# A minibinder at the surface of an N-acyltransferase

An arginine in a loop of the target, an N-acyltransferase from the TACK group, lay where the first helix of a 67-residue minibinder met the binder's C-terminal end. In the starting model it took part in both salt bridging and packing. Every structure and binding effect described here was computed, and none was measured.

Target sequence: MYPNIVIRLALESDVDAVADLVARLKRLNGEFDPLLKPVDNILSVSKEYVKSKIASSTSVVLVAEVDGKIIGVVIGDIEDRVFYEPRMAGVIREFYILPEYRRKGLGKRMLSEISDSLKRKGAQVIMADFPALNEIAIEFYKRMNFRPVDSVYAKEA

Starting binder sequence: SSSSFSSFQRAFQALMDELREIIRAAEEEENEEDAEEAREALAEVEELLAEGKSREAFRALAKYLSF

Predicted starting complex, target first:
Amino acid sequence: MYPNIVIRLALESDVDAVADLVARLKRLNGEFDPLLKPVDNILSVSKEYVKSKIASSTSVVLVAEVDGKIIGVVIGDIEDRVFYEPRMAGVIREFYILPEYRRKGLGKRMLSEISDSLKRKGAQVIMADFPALNEIAIEFYKRMNFRPVDSVYAKEA
Amino acid sequence: SSSSFSSFQRAFQALMDELREIIRAAEEEENEEDAEEAREALAEVEELLAEGKSREAFRALAKYLSF
């Protein structure tokens, strides 16, 4: 049986809970490539990051909540793509749902909600960035009809 | 060391840990339908590993863990 999950804008009082999820995401990302290894103080960095995004008029922070527990987060930014048309993008930067709340449509709901919020802030295209080898994200975004547009390659100096 | 293989194994283990969280949570909530579904996913992954199909096992695991 599914509890009633509420998707809503994050509040300042959510910072600690949201930062825990962001830190979990960054630790998972570190398993995909050594260049994604999180800093030692990742929780502290995540708290400042989340606080900054909640306060920003060009960002959106949505949480999924059930029975007072934050179980998912999605964070997006408005970005001016000065070299390309369309100029205004909504870029999903962080997206994480606790494993036990997956496979039941919550991801699609959260994506729809943040896409709508980003569009209201002027986004003409919705984009997502994530680790190249994160197969969870690849499978999800393909299913949501995203396609690859850009890439970043690395080699050690 | 075989850094690319080691990275793959680390990522695989991280995703297996997430699947185990699903199983544990379903069992704690006495949600037998979700627990059985997750155990079937684990069995599929383990069968593919036993067949030496580790990349297929990883993709199946990631597909199950998808949002």

Helix 1 of the binder ran past the target's Glu31, Phe32 and Pro99, helix 2 faced its Arg103 and Lys104, and helix 3 crossed its Glu135 and Ile136. A script made each variant by mutating the current lead, the best binder up to that point, against which the variant was then compared.

## Helix 1 and the C-terminal tail

For Ala14 to Gly, the predicted outlook for binding was negative. The alanine had rested against the target's Glu31, and without its methyl group the binder could not be placed reliably. Glycine removes packing surface and tends to loosen a helix, either of which could have been responsible.

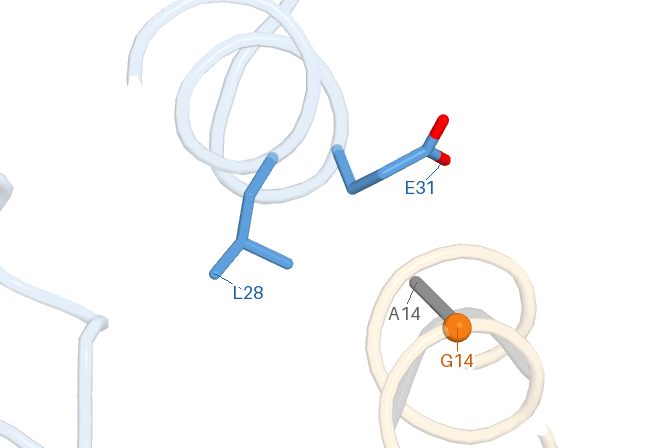
Ala14 to Gly near the target's Leu28 and Glu31, with the old side chain gray, the new one orange and target residues blue, as in all close-ups. Throughout, dashed lines are the polar contacts of just the one model drawn; the description keeps to bonds found in a majority of the models.

With Ser7 to Arg and Ala62 to Gly, the binder was predicted to grip the target better. The serine had only grazed the surface, whereas arginine reached the target's Asp33, Pro34 and Leu133 and formed a salt bridge with Asp33. Gly62 largely gave up the alanine's contact with the target's Glu135 and Ile136. Neither mutation was isolated, and both were carried into the new lead.

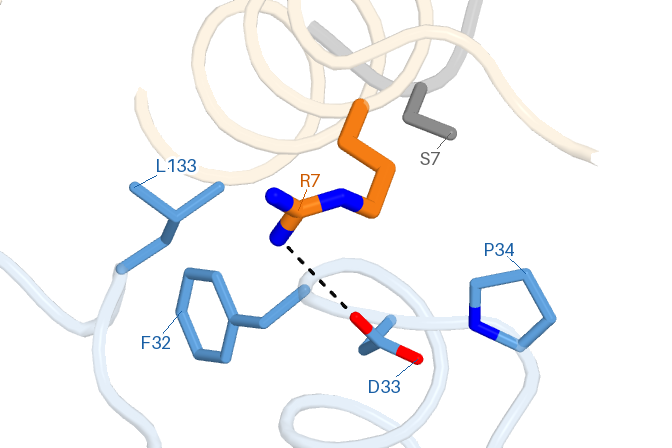
Ser7 to Arg with the target's Phe32, Asp33, Pro34 and Leu133.

The variant combining Ala11 to Leu and Phe67 to Thr was a large predicted regression. It gave no dependable binding arrangement. Ala11 had sat against the target's Phe32 and Leu133, and Phe67 in a pocket formed by its Phe95, Tyr96, Ile97, Arg102, Ile136 and Phe140. Crowding at the first site or lost packing at the second may have contributed.

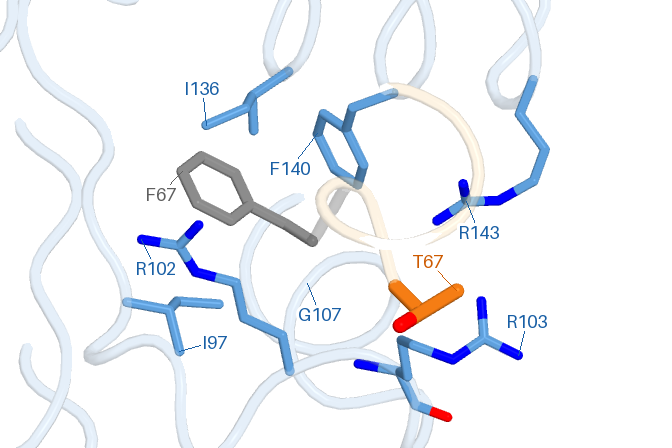
Phe67 to Thr, with the variant laid onto the earlier design's pose, among the target's Ile97, Arg102, Arg103, Gly107, Ile136, Phe140 and Arg143.

Modelling indicated that Phe67 to Gln left the strength of the interface about the same, and the lead was retained. Glutamine abandoned the pocket for the target's Arg103, lying against it and making a backbone hydrogen bond. The binder's Tyr64 also gained hydrogen bonds to that arginine, while bonds to the target's Tyr96 and Arg102 disappeared. The rearrangement may have compensated for the missing ring.

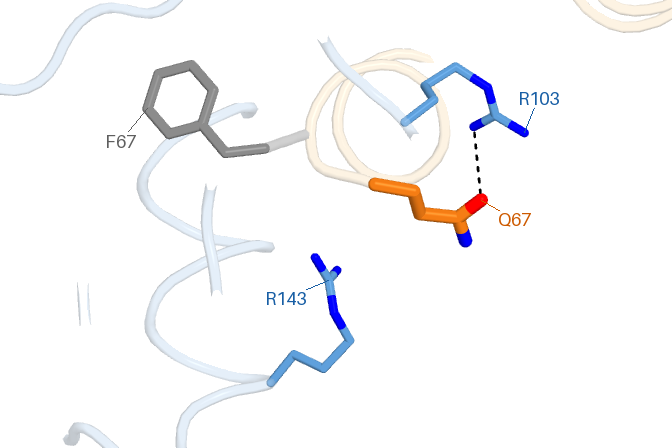
Phe67 to Gln, with the old binder laid onto the new pose, beside the target's Arg103 and Arg143.

Leu15 to Met had an unfavorable computed outlook. Methionine kept the leucine's contacts with the target's Phe32 and Ile136 and added Glu135, while the binder's Ala11 lost touch with the target's Leu133. The more compact, less flexible leucine perhaps suited this hydrophobic patch better.

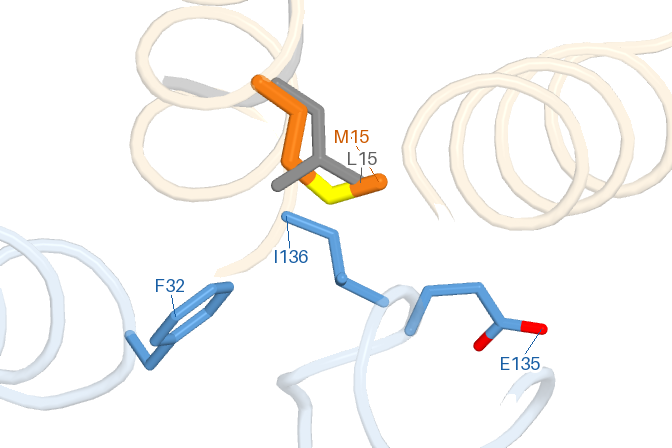
Leu15 to Met with the target's Phe32, Glu135 and Ile136.

## The polar margins

With Ser1 to Tyr and Arg10 to Tyr, the modelled grip was worse. Position 1 had no persistent target contact in either form, and position 10 only brushed the target's Glu31. The binder's Arg7 and Ala11 both lost the target's Leu133. Removing a positive charge near Glu31 might have mattered, but the mutated residues' contacts offered no clear explanation.

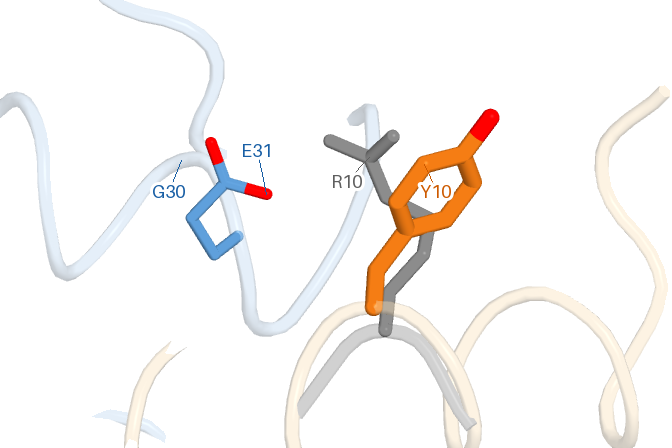
Arg10 to Tyr near the target's Gly30 and Glu31.

Asp34 to Asn was predicted to bring no real change from the current lead, and was not kept. A salt bridge to the target's Lys104 gave way to faint contact with that lysine and with its Tyr2. Exposed ion pairs compete with water, which may explain why this one seemed dispensable.

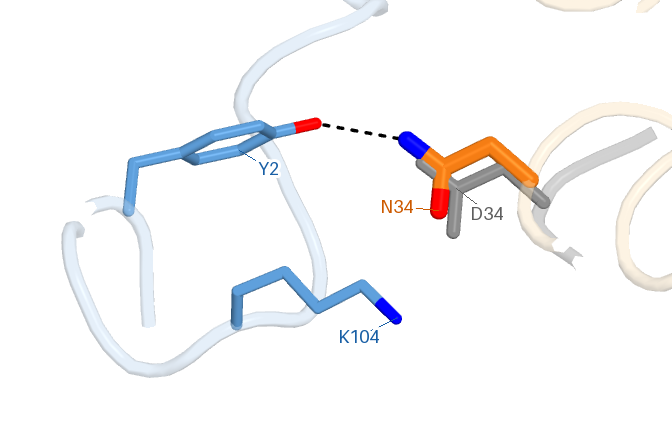
Asp34 to Asn near the target's Tyr2 and Lys104.

## Where helices 1 and 3 meet the target

According to the model, Arg7 to Val with Leu65 to Asp greatly weakened the interface. No trustworthy complex emerged. Valine could not reproduce the salt bridge to the target's Asp33, and aspartate put a charge where leucine had covered the target's Ile136. Burying a carboxylate is generally costly, although the two effects could not be separated.

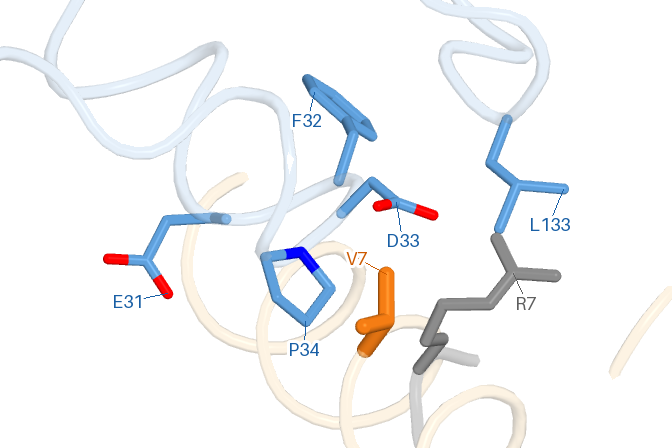
Arg7 to Val with the target's Glu31, Phe32, Asp33, Pro34 and Leu133.

The predicted outlook for Ala11 to Ile with Arg59 to Ser was strongly negative. Isoleucine touched the same target residues as alanine, Phe32 and Leu133, but the binder's Arg7 lost Leu133 and its Leu15 lost Phe32, suggesting that the larger side chain displaced its neighbors. Ser59 exchanged a like-charge approach to the target's Lys142 for a hydrogen bond to its Glu139, a seemingly favorable change that did not rescue the variant.

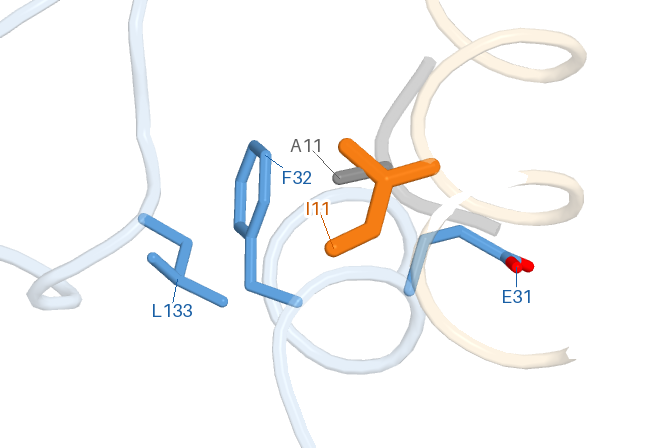
Ala11 to Ile with the target's Glu31, Phe32 and Leu133.

Carrying Phe58 to Ile and Leu65 to Ile, the binder was expected to hold the target far less well. Its position became uncertain. Phe58 had leaned on the target's Glu135, while Leu65 had met its Ile136 and made a backbone hydrogen bond to its Arg102. Isoleucine is also hydrophobic, but branches closer to the backbone, so shape may have been the difficulty at either site.

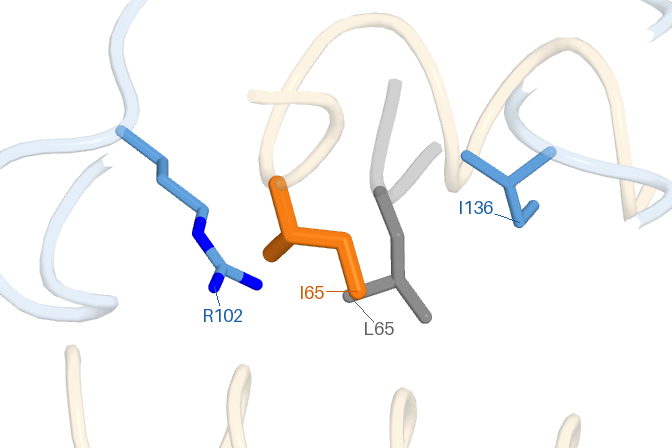
Leu65 to Ile beside the target's Arg102 and Ile136.

Glu18 to Ile was a predicted improvement on the current lead, and was carried forward. Glutamate had made a hydrogen bond to the target's Tyr96 and a salt bridge with its Arg102. Isoleucine gave up both and nestled against the target's Leu28 and Pro99. Covering these nonpolar side chains was apparently worth more than polar bonds that required a charged group to shed water.

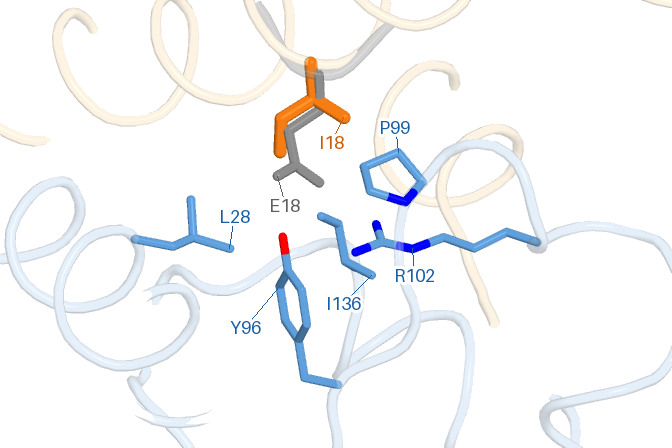
Glu18 to Ile among the target's Leu28, Tyr96, Pro99, Arg102 and Ile136.

In the model, Ile18 to Glu with Tyr64 to Trp weakened the interface. Glutamate recovered the salt bridge to the target's Arg102 at the expense of contact with its Leu28 and Pro99. Tryptophan stayed against the target's Arg103 and added a backbone hydrogen bond, while the binder's Ser66 lost its bond to the target's Phe140 backbone. The result agreed with a hydrophobic preference at position 18, leaving the tryptophan's effect unresolved.

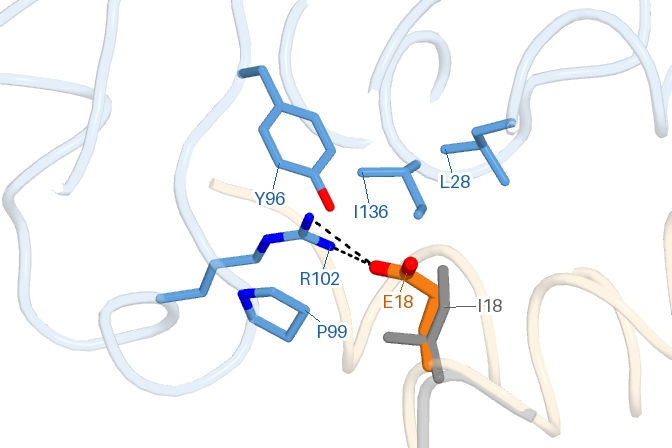
Ile18 to Glu among the target's Leu28, Tyr96, Pro99, Arg102 and Ile136.

For Arg7 to Ser with Phe58 to Tyr, the computed outlook was neutral, and the lead stood. Serine lost the salt bridge to the target's Asp33 and merely skimmed the surrounding residues. Tyrosine remained against the target's Glu135 and gained a hydrogen bond to its Leu133 backbone. The gain may have offset the loss, or both may have been minor.

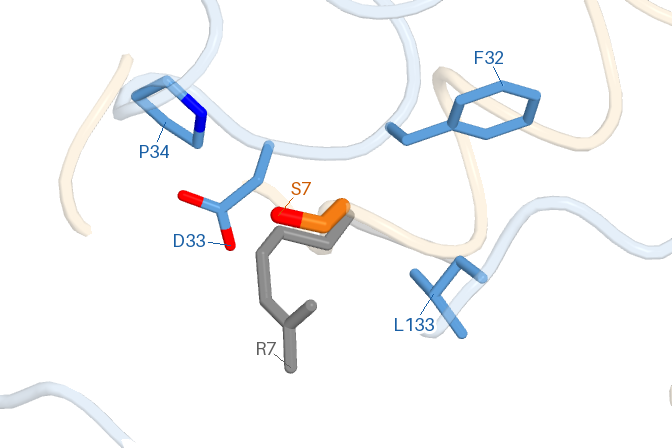
Arg7 to Ser with the target's Phe32, Asp33, Pro34 and Leu133.

With Tyr64 to Leu and Leu65 to Met, the predicted grip was far worse. The model could not settle on a bound position. Tyr64 had offered a flat ring to the target's Arg103, and Leu65 a branched side chain to its Ile136. Both features were removed together, so either could have accounted for the decline.

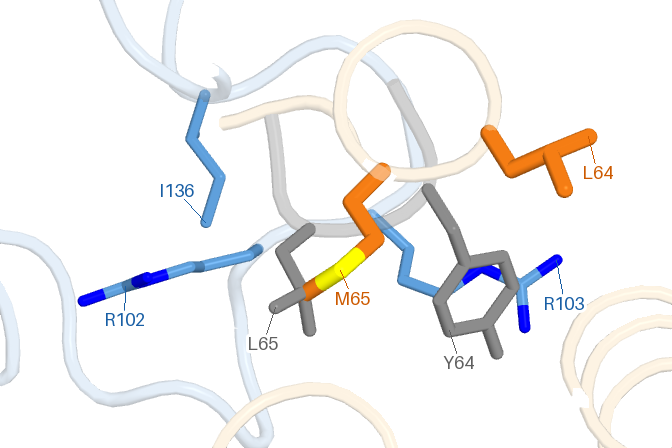
Tyr64 to Leu and Leu65 to Met beside the target's Arg102, Arg103 and Ile136.

Ala11 to Ile, made alone, was a predicted regression from the current lead. Isoleucine added the target's Leu133 to the alanine's contact with Phe32. However, the binder's Arg7 lost its packing against the target's Asp33 and Pro34, and its Leu15 again left Phe32. This supported the inference that bulk at position 11 interferes with the neighboring turns of helix 1.

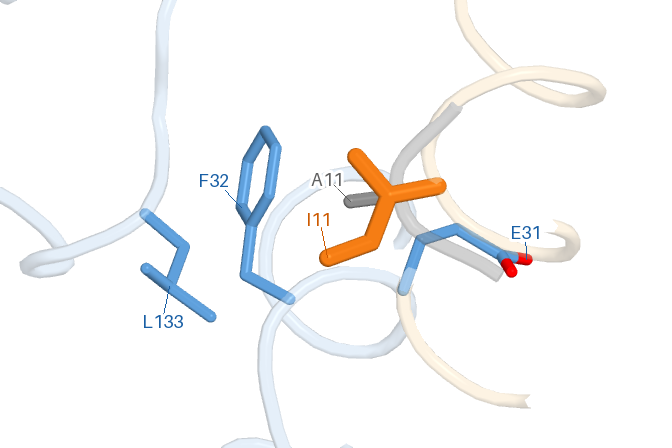
Ala11 to Ile with the target's Glu31, Phe32 and Leu133.

The model had Ser2 to Asn with Leu65 to Phe weakening the interface severely. No credible placement was found. Ser2 had touched the target's Pro34, and Leu65 its Ile136, where a rigid ring may not have fitted. Every variant replacing Leu65 had now lost a reliable pose, though each also carried another mutation.

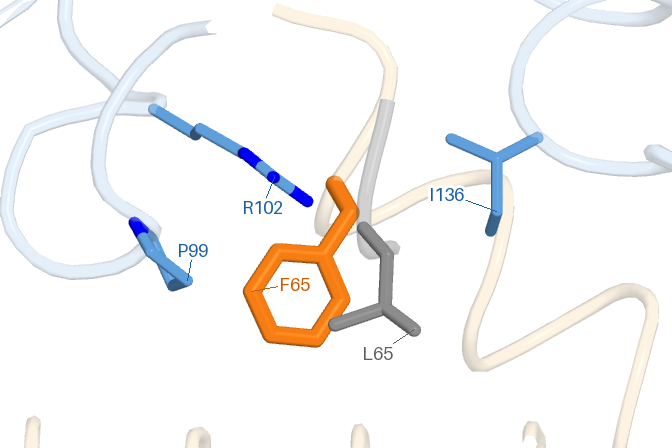
Leu65 to Phe beside the target's Pro99, Arg102 and Ile136.

## The basic loop and its neighboring pocket

Glu37 to Arg with Phe58 to Trp gave a strongly unfavorable binding prediction. Position 37 lost its salt bridge to the target's Arg103 and brought a positive charge toward an already basic loop. The binder's Asp34 switched from the target's Lys104 to Arg103, and its Tyr64 lost that arginine. Tryptophan added a hydrogen bond to the target's Glu135. Charge repulsion was a plausible cause, although the larger ring could not be excluded.

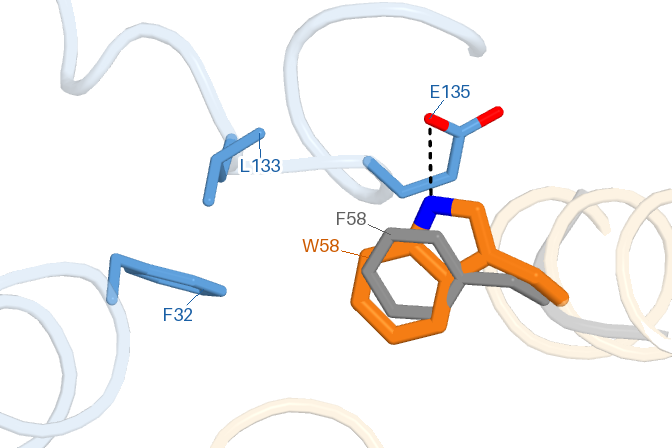
Phe58 to Trp with the target's Phe32, Leu133 and Glu135.

With Ile22 to Val and Phe67 to Tyr, the binder was computed to grip better, and both mutations entered the lead. Valine preserved contact with the target's Pro99. Tyrosine kept the ring in the pocket, regained contact with the target's Ile136 and added a hydrogen bond to its Phe95 backbone. Satisfying a backbone polar group within the pocket offered a likely explanation, but the valine's share was not tested.

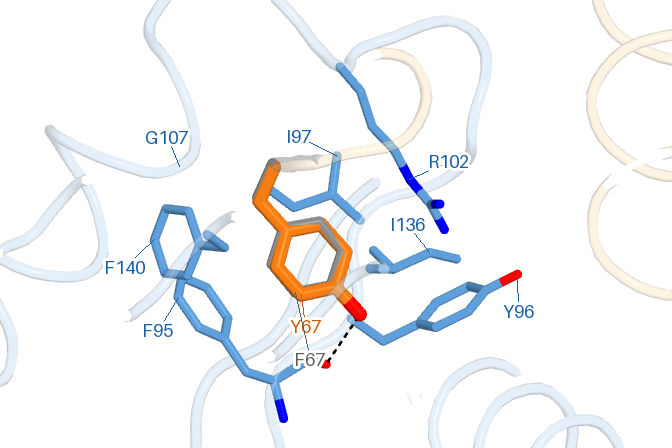
Phe67 to Tyr among the target's Phe95, Tyr96, Ile97, Arg102, Gly107, Ile136 and Phe140.

Asp34 to Glu with Tyr64 to Phe was predicted to perform about as well as the current lead, and was not adopted. The longer acid paired with the target's Arg103 instead of its Lys104. Phenylalanine still lay against Arg103, suggesting that the tyrosine hydroxyl contributed little, while the binder's Val22 lost the target's Pro99.

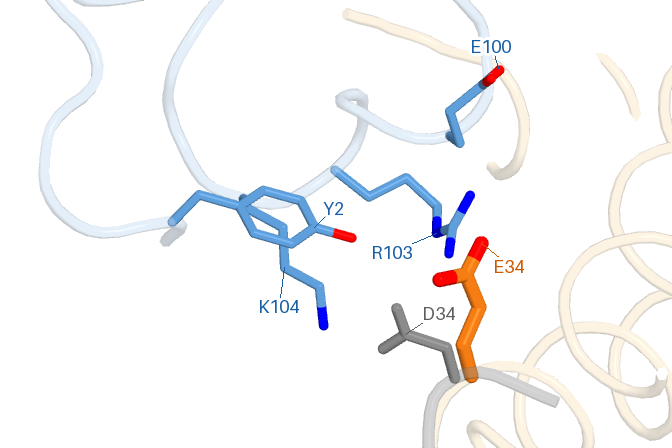
Asp34 to Glu near the target's Tyr2, Glu100, Arg103 and Lys104.

## What the target asks of a binder

The best design carried Ser7 to Arg, Glu18 to Ile, Ile22 to Val, Ala62 to Gly and Phe67 to Tyr. It was predicted to bind far better than the starting design, with a confidently modelled interface.

Final binder sequence: SSSSFSRFQRAFQALMDILREVIRAAEEEENEEDAEEAREALAEVEELLAEGKSREAFRALGKYLSY

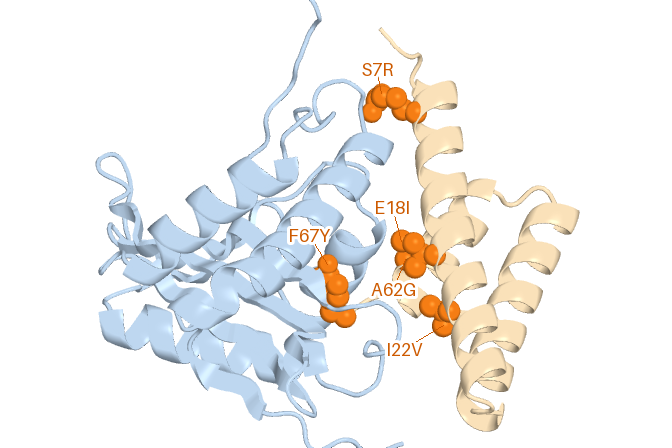
The whole final complex, with the target pale blue, the binder pale orange and the side chains that differ from the start shown as orange spheres.

Along helix 1, the predictions favored alanine at positions 11 and 14, leucine at 15 against the target's Phe32 and Ile136, and a hydrophobic residue at 18 against its Leu28 and Pro99. The isoleucine at 18 was the only gain isolated to a single mutation. Arginine at 7 complemented the target's Asp33, though serine was tolerated alongside Tyr58.

At the C-terminal end, the predictions favored an aromatic ring at 64 against the target's Arg103, leucine at 65 against its Ile136, and tyrosine at 67 to fill the pocket and bond to its Phe95 backbone. These preferences rested on paired mutations, and glutamine at 67 matched phenylalanine through a different arrangement. On helix 2, an acid at 37 appeared to suit the basic loop, whereas position 34 was permissive.

The predictions argued against bulk at binder position 11, glycine at 14, methionine at 15 and glutamate at 18. With less certainty, they also disfavored replacing the binder's Leu65 or directing a positive charge at the target's Arg103.